Engineer: The binder covers a surface of helices and loops on the damage-inducible protein DinB from Vibrio, where charged and hydrophobic side chains mix.

The target sequence: MDVASNFKIIARYNQRMNLQLLSTCRSLSPAQLNRDTRSYFSSIFDMWNHMIVADRLMLQRLADNHIIITEKSLQSLELDEVNWPETDLDNLVGIRESIDHLIVDFSHCLTPEDCQKSLTYVTENAVTVTFTVNEFLLHWGNHQTHHRGQLTCVLSQFGLDYGVTDLPLIVPEAQG

The starting minibinder, 79 residues long: MRRARPMTEAEADALFRRLMREAERRGFDVRNERLVRRLRVLHRRYVSLEGATPEEVIRRALNMQRFLAYLLGFGFAER

This is the structural model for those sequences.
């Protein structure tokens, strides 16, 4: 299985897990969603805001390097710098759904040839980095899963059942 | 340390000065007006939360500012 095929699975896993975890979060009050959980990003709202910003940045990096994603496709995902981070759960759900739909669409357009291309971007520390698309996608999927892991730990501490997380159960069509 | 009552305006102002000192200690460019404006927004947001402690406000603001740097430094070409 090549990297392009693997990322199709990761994109669907990401989408379905985000929907499942946001559904779980609906049982929490705004005060609970903002509560300092003593995790790195502090609150559930802060965690979701980080994951959204990170995914939006990954899409921008693809657009800047002309890898499938265009500036036009990102117009609907403009984050309001003045009012960010978002603290309305319904607004977060809408943003998350839109960004996940674009990631899934990107994954369906992705080819093995695309994965061999390079992309270059400037980090927040003014360092220029270059990766293959292969390396970039691996980092991206890993980042998503890492932070969802932090989130599920917090949800457990609130006593919530966030359901199954096993990839074969979330994306059964990925079984070979 | 959990606060039982809302911070006064004077307490919030003192806390913002602490936030700026900690930002400088962590290597943020505290003379950058865009950064200062963003830290002011984050400060106001986190100070208003029920039960906020000074330590919580500082930590959340600086951690979130790191993420907002993606929005501020985003793109490969100058505007």
């Amino acid at each position: 299985m090549d990297v392009a095929s693997n990322f199709k699975i990761i994109a669907r896993y990401n989408q379905r897990m985000n929907l499942q975890l946001l559904s779980t979060c609906r049982s929490l009050s705004p005060a609970q969603l903002n509560r300092d959980t003593r995790s790195y990003f502090s609150s559930i709202f802060d965690m979701w805001n980080h994951m959204i910003v990170a995914d939006r940045l990954m899409l921008q990096r693809l657009a800047d390097n002309h890898i499938i994603i265009t500036e036009k496709s990102l117009q609907s995902l403009e984050l309001d710098e003045v009012n960010w981070p978002e603290t309305d759960l319904d607004n977060l759900v809408g943003i998350r759904e839109s960004i996940d739909h674009l990631i899934v669409d990107f994954s369906h357009c992705l080819t093995p040839e695309d994965c061999q291309k390079s992309l270059t971007y400037v980090t927040e520390n003014a360092v220029t980095v270059t990766f293959t698309v292969n390396e970039f996608l691996l980092h991206w999927g890993n980042h998503q899963t890492h932070h969802r892991g932090q989130l599920t730990c917090v949800l457990s501490q609130f006593g919530l059942d966030y359901g199954v997380t096993d990839l074969p159960l979330i994306v059964p069509e990925a079984q070979g | 340390m959990r606060r039982a009552r809302p911070m006064t305006e004077a307490e919030a102002d003192a806390l913002f000065r602490r936030l700026m000192r900690e930002a400088e200690r962590r290597g943020f460019d505290v003379r950058n007006e865009r950064l200062v404006r963003r830290l002011r927004v984050l400060h106001r947001r986190y100070v208003s939360l029920e039960g906020a402690t000074p330590e919580e406000v500082i930590r959340r603001a600086l951690n979130m500012q790191r993420f907002l740097a993606y929005l501020l430094g985003f793109g490969f070409a100058e505007r």

Analyst: Every structure and binding effect here is predicted, not measured.

Engineer: The first trial is R34->T + R38->W + N63->Y + M64->L. On binder helix 2, R34 pairs with target E81, and R38 hydrogen-bonds to the nearby target backbone. On helix 3, N63 contacts target Y40, and M64 target D46 and P85. Is predicted binding unchanged?

Analyst: No, predicted binding goes down. No reliable pose emerges, so the cause is unclear.

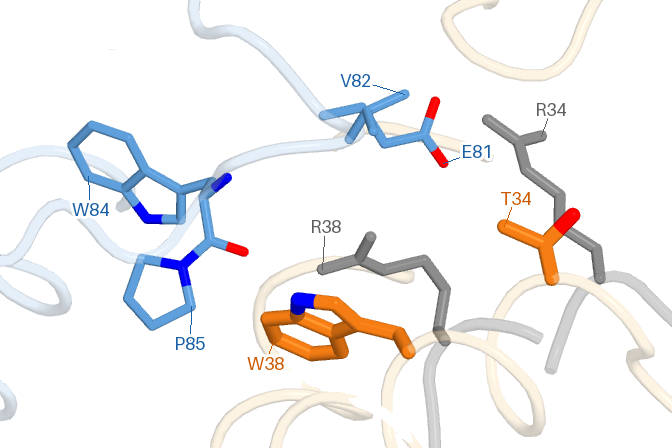
R38->W and R34->T overlaid on the baseline pose near target E81 and W84, with old side chains gray, new ones orange and target residues blue. Throughout, dashed lines are the polar contacts of just the one model drawn; the text follows the consensus of the predictions, so the two can differ.

Engineer: Does R37->E + R59->E + N63->V + Y70->L weaken or strengthen modelled binding? R37 has no steady partner, while the others touch target D36, Y40 and L57, respectively.

Analyst: It weakens predicted binding. The pose is uncertain, but E59 may repel target D36, formerly a salt-bridge partner.

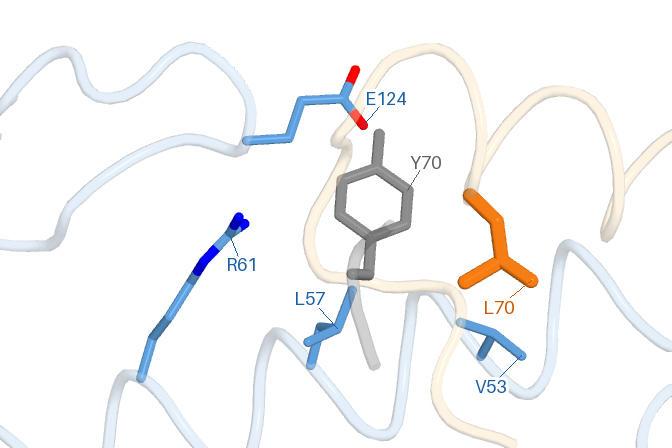
Y70->L overlaid on the baseline pose near target L57 and R61.

Engineer: R45, on helix 2, hydrogen-bonds to the backbone of target N83 and P85. Might the R45->H variant be expected to bind more poorly?

Analyst: No, it is predicted to bind better, and becomes the baseline. Histidine rests against target P85 and T87, perhaps fitting this loop more compactly, and binder Y70 gains a hydrogen bond to target E124's backbone.

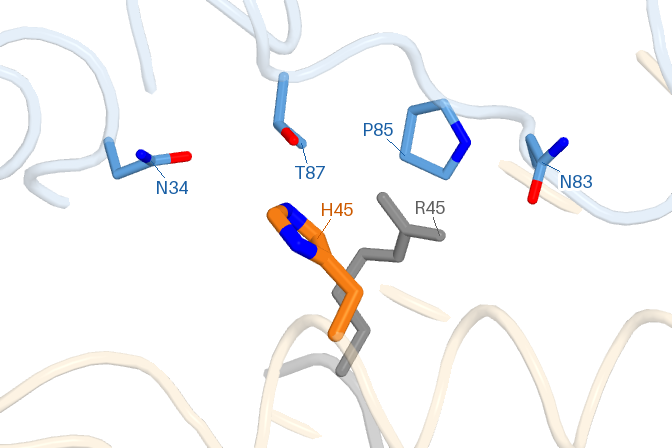
R45->H beside target N83, P85 and T87.

Engineer: R60, on helix 3, forms a salt bridge with target D46 and hydrogen bonds with target N34 and S43. Does R60->E leave computed binding unchanged?

Analyst: No, predicted binding falls sharply, with no dependable pose. Reversing the charge probably breaks that network and repels the aspartate.

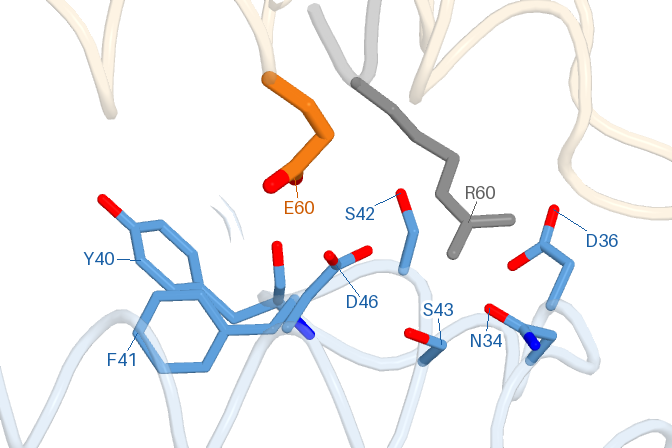
R60->E beside target N34, S43 and D46.

Engineer: Does R34->Q + L42->M + R66->M + L72->S weaken or strengthen modelled binding? R34 and L72 contact target E81, L42 target P85, and R66 target E124.

Analyst: It is predicted to weaken it. The placement is unresolved, though removing salt-bridging arginines plausibly contributes.

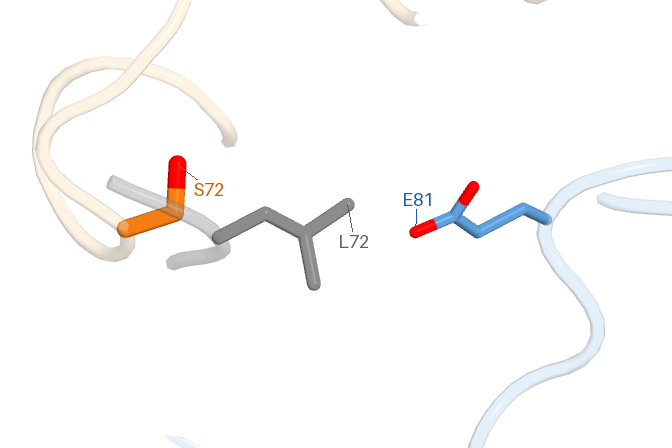
L72->S overlaid on the baseline pose near target E81.

Engineer: L71, on helix 3, lies against target V53, L57 and L79. Might the L71->F variant be expected to bind more poorly?

Analyst: No, predicted binding is similar, so the baseline stays. The ring keeps target V53 and L57, but the pose shifts and binder R66 loses its salt bridge, perhaps offsetting the larger hydrophobic surface.

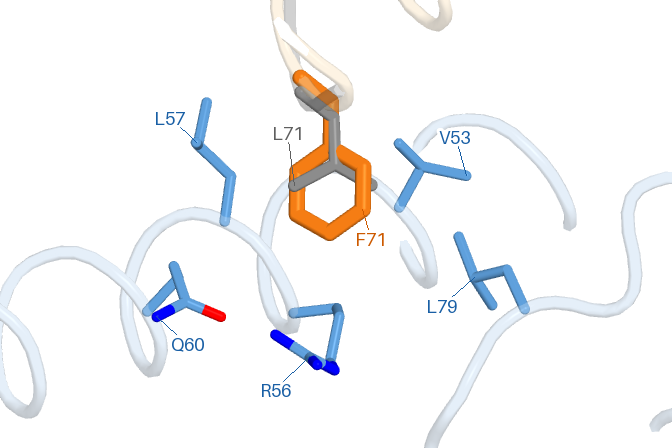
L71->F beside target V53, L57 and L79.

Engineer: Does L49->S + F67->L leave computed binding unchanged? L49, in a loop, touches target N34, and F67, on helix 3, target F41 and H50.

Analyst: Yes, predicted binding is about the same, and neither is kept. Serine only grazes target N34, while leucine moves onto target V53, A54 and L57. A loss and a gain may cancel.

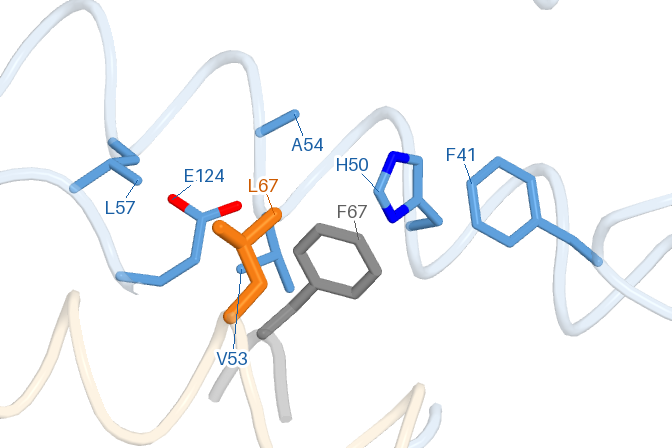
F67->L among target F41, H50, V53 and A54.

Engineer: Does M7->Y + R38->H + Q65->F + L71->F weaken or strengthen modelled binding? M7 and Q65 lack steady partners, R38 contacts target E81, and L71 target V53, L57 and L79.

Analyst: It strengthens predicted binding, and all four enter the baseline. H38 lies against target E81, and F71 against target R56, L57 and L79. Y7 and F65 make no lasting contact. L71->F alone was neutral, and no single replacement can take the credit.

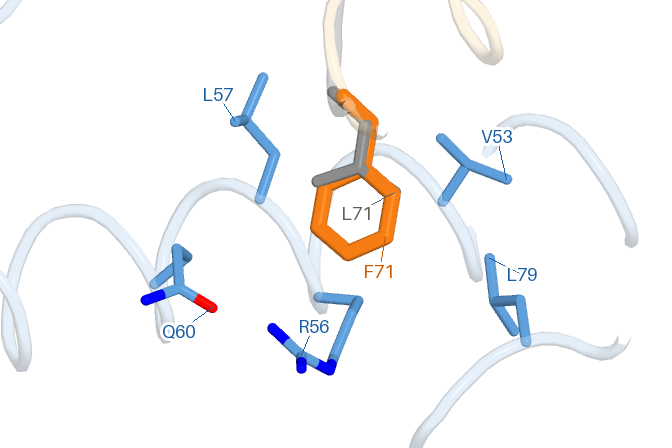
L71->F beside target R56, L57 and L79.

Engineer: Might the E56->N + R60->H variant be expected to bind more poorly? E56, on helix 3, sits near the like-charged target D36, and R60 pairs with target D46.

Analyst: Yes, poorer binding is expected. Both new residues hydrogen-bond to target D36, but the salt bridges from binder positions 59 and 60 disappear, probably outweighing the relief from repulsion.

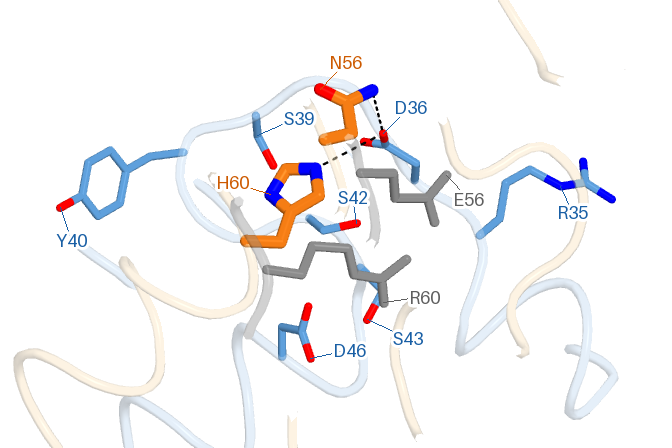
R60->H and E56->N near target D36, S42 and D46.

Engineer: Does H38->M + M64->F leave computed binding unchanged? H38 touches target E81, and M64 target D46, N49 and W84.

Analyst: Yes, it is roughly unchanged in the prediction, so the baseline stands. M38 still meets target E81, and F64 covers target N49, W84 and P85, suggesting comparable packing.

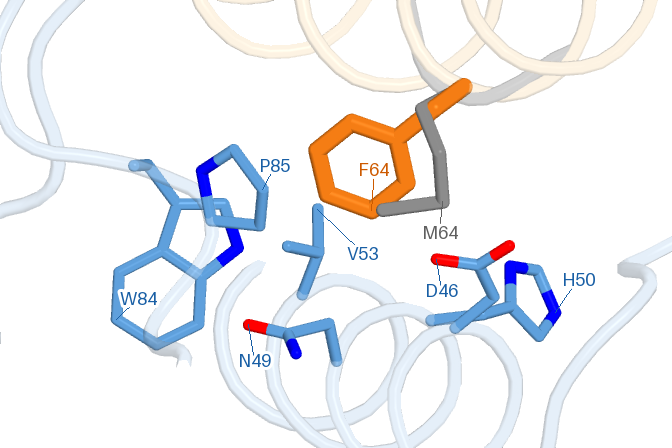
M64->F beside target N49, W84 and P85.

Engineer: Does P54->E + F67->L weaken or strengthen modelled binding? P54, on helix 3, has no steady partner, and F67 touches target F41 and H50.

Analyst: It greatly strengthens predicted binding, and both join the baseline. L67 settles on target V53 and A54, while binder L68, F71 and L72 gain target L79, Q60 and D80, respectively. E54 makes no steady contact, though removing proline might help the helix. F67->L was earlier part of a neutral pair, so its share is uncertain.

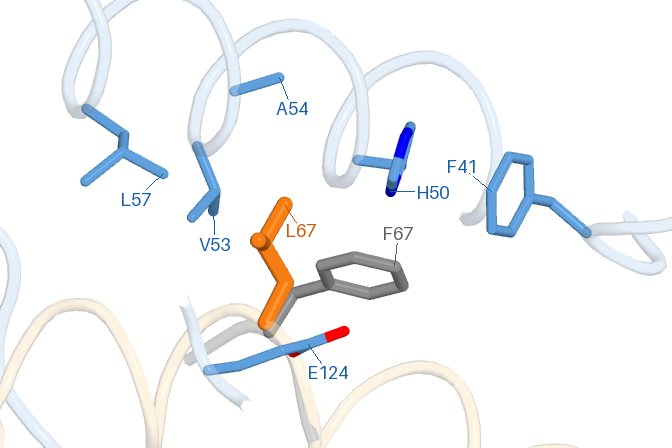
F67->L near target H50, V53 and A54.

Engineer: L68, on helix 3, nestles among target V53, L79 and W84. Might the L68->Q variant be expected to bind more poorly?

Analyst: Yes, much poorer binding is expected. Glutamine keeps target V53 and W84 but loses L79. Burying a polar amide in this hydrophobic patch is probably costly.

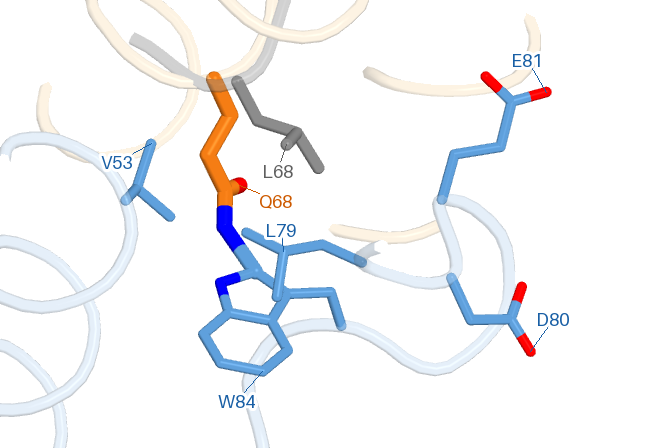
L68->Q among target V53, L79 and W84.

Engineer: L42, on helix 2, rests on target P85. Does L42->I leave computed binding unchanged?

Analyst: No, predicted binding drops. Isoleucine keeps that contact, but binder R34 and R37 lose their salt bridges to target E81. Branching nearer the backbone may nudge the helix.

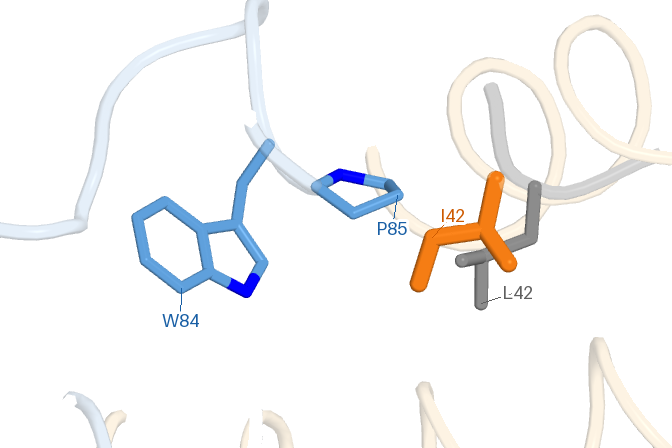
L42->I beside target W84 and P85.

Engineer: Does E33->P + N63->A weaken or strengthen predicted binding? E33 has no steady partner, and N63 now only brushes target Y40.

Analyst: It weakens modelled binding. Neither new residue holds a contact, and binder H38 loses its hydrogen bond to target E81's backbone. Proline may disturb helix 2, but this trial doesn't isolate it.

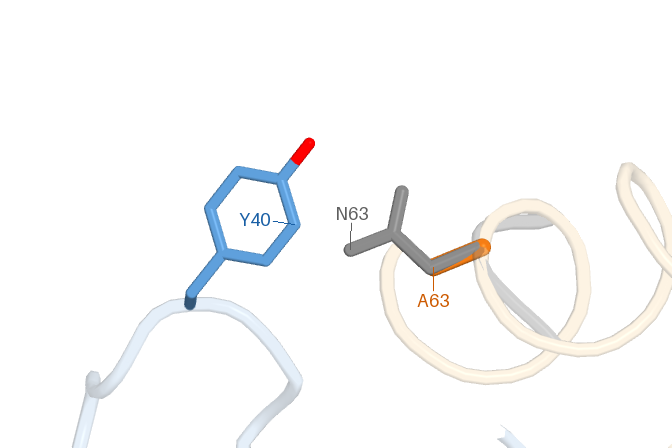
N63->A beside target Y40.

Engineer: Might the M64->S + Y70->Q + F71->Y + L72->M variant be expected to bind more poorly? M64 touches target D46, N49 and P85; Y70 target L57, R61 and V122 through E124; F71 target R56, L57, Q60 and L79; and L72 target D80 and E81.

Analyst: Yes, far poorer binding is expected. Q70 and Y71 form hydrogen bonds, but S64 and M72 scarcely reach the target, and salt bridges to target E81 vanish. The new polar contacts apparently cannot compensate.

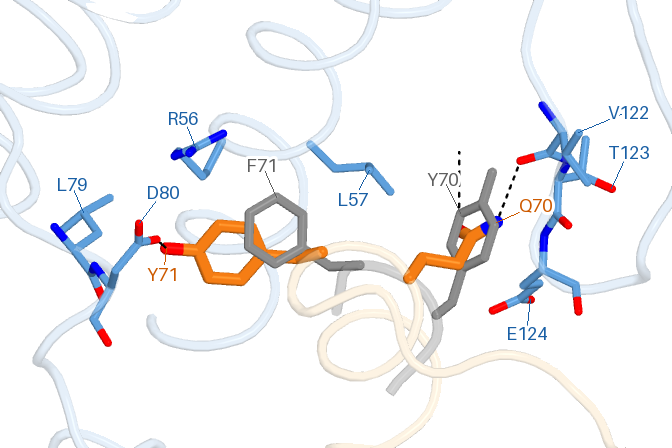
Y70->Q and F71->Y near target L57, D80 and T123.

Engineer: Does R60->N leave predicted binding unchanged? The arginine still links target N34, S43 and D46.

Analyst: No, computed binding falls steeply. Asparagine hydrogen-bonds only to target S42, and probably lacks the reach and charge to sustain the network.

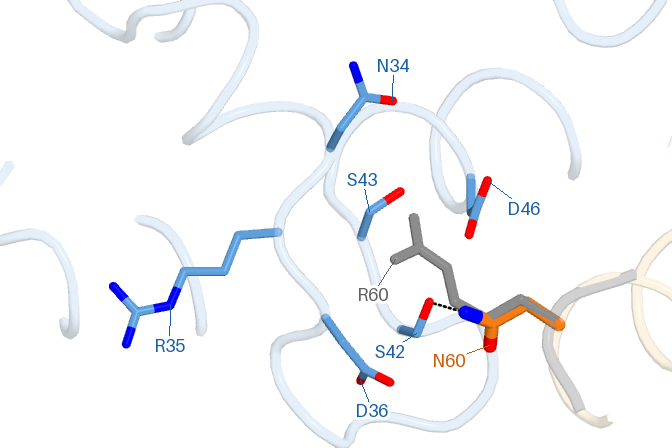
R60->N beside target S42, S43 and D46.

Engineer: R34 lies against target E81 in a salt bridge. Does R34->L weaken or strengthen modelled binding?

Analyst: It greatly weakens predicted binding. Leucine hardly meets that glutamate, which suggests the charge pair matters.

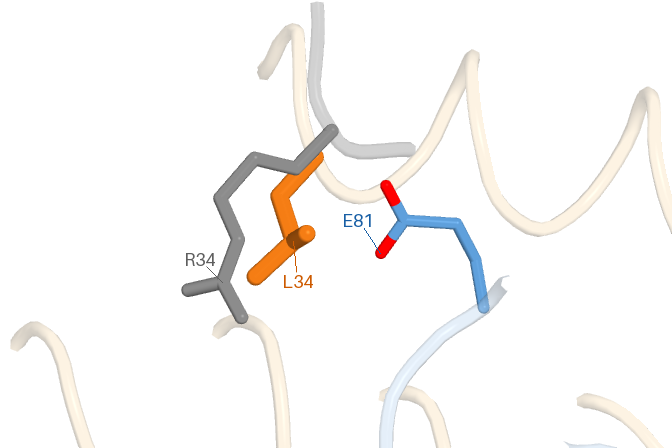
R34->L beside target E81.

Engineer: Might the R37->V + H45->N + R60->Y + M64->Y variant be expected to bind more poorly? R37 pairs with target E81, H45 touches target T87, and R60 and M64 both contact target D46.

Analyst: Yes, it is predicted to bind far more poorly. Lost salt bridges are a plausible cause, but there is no trustworthy pose to check.

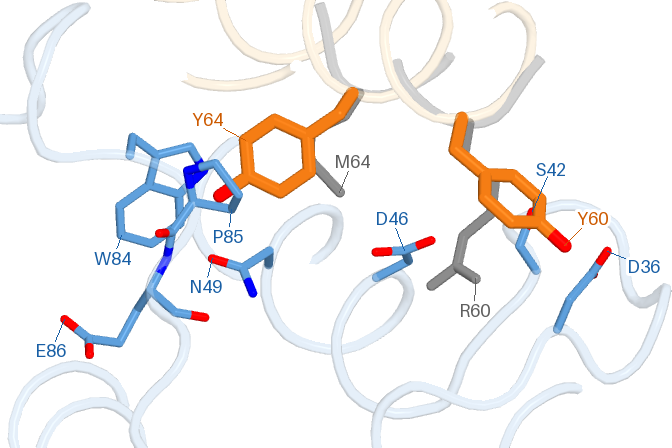
M64->Y and R60->Y overlaid on the baseline pose near target D46 and W84.

Engineer: Which design comes out best?

Analyst: The one carrying M7->Y + R38->H + R45->H + P54->E + Q65->F + F67->L + L71->F. It has a confidently modelled interface and is predicted to bind far better than the start.

Its sequence: MRRARPYTEAEADALFRRLMREAERRGFDVRNERLVRHLRVLHRHYVSLEGATEEEVIRRALNMFRLLAYFLGFGFAER

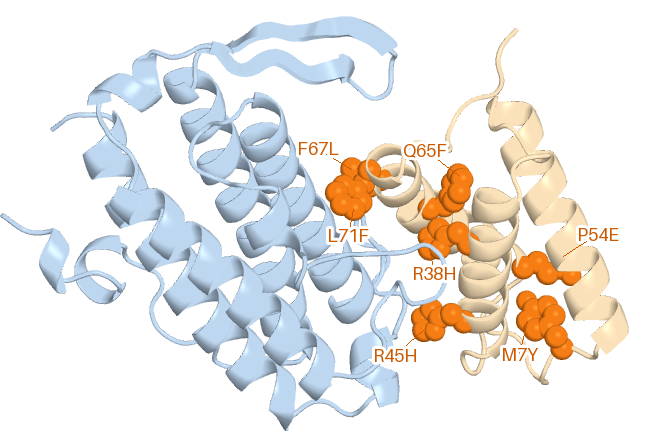
The final complex, with the target pale blue, the binder pale orange and side chains that differ from the start as orange spheres.

Engineer: What does this target want from a binder?

Analyst: The predictions favor long, positive side chains facing its acidic residues, especially R60 at target D46 and R34 at target E81. They also favor hydrophobic packing by L68, alongside L67 and F71, over target V53, A54, L57, L79 and W84. Near target P85 and T87, they prefer leucine over isoleucine at binder position 42, and histidine over arginine at 45. Binder positions 38 and 64 appear to tolerate some other bulky side chains.

They disfavor neutralizing either key arginine, reversing the charge at 60, or making 68 polar. Less certainly, since those replacements came in groups, they discourage proline at 33 and trading helix 3's packing for polar contacts.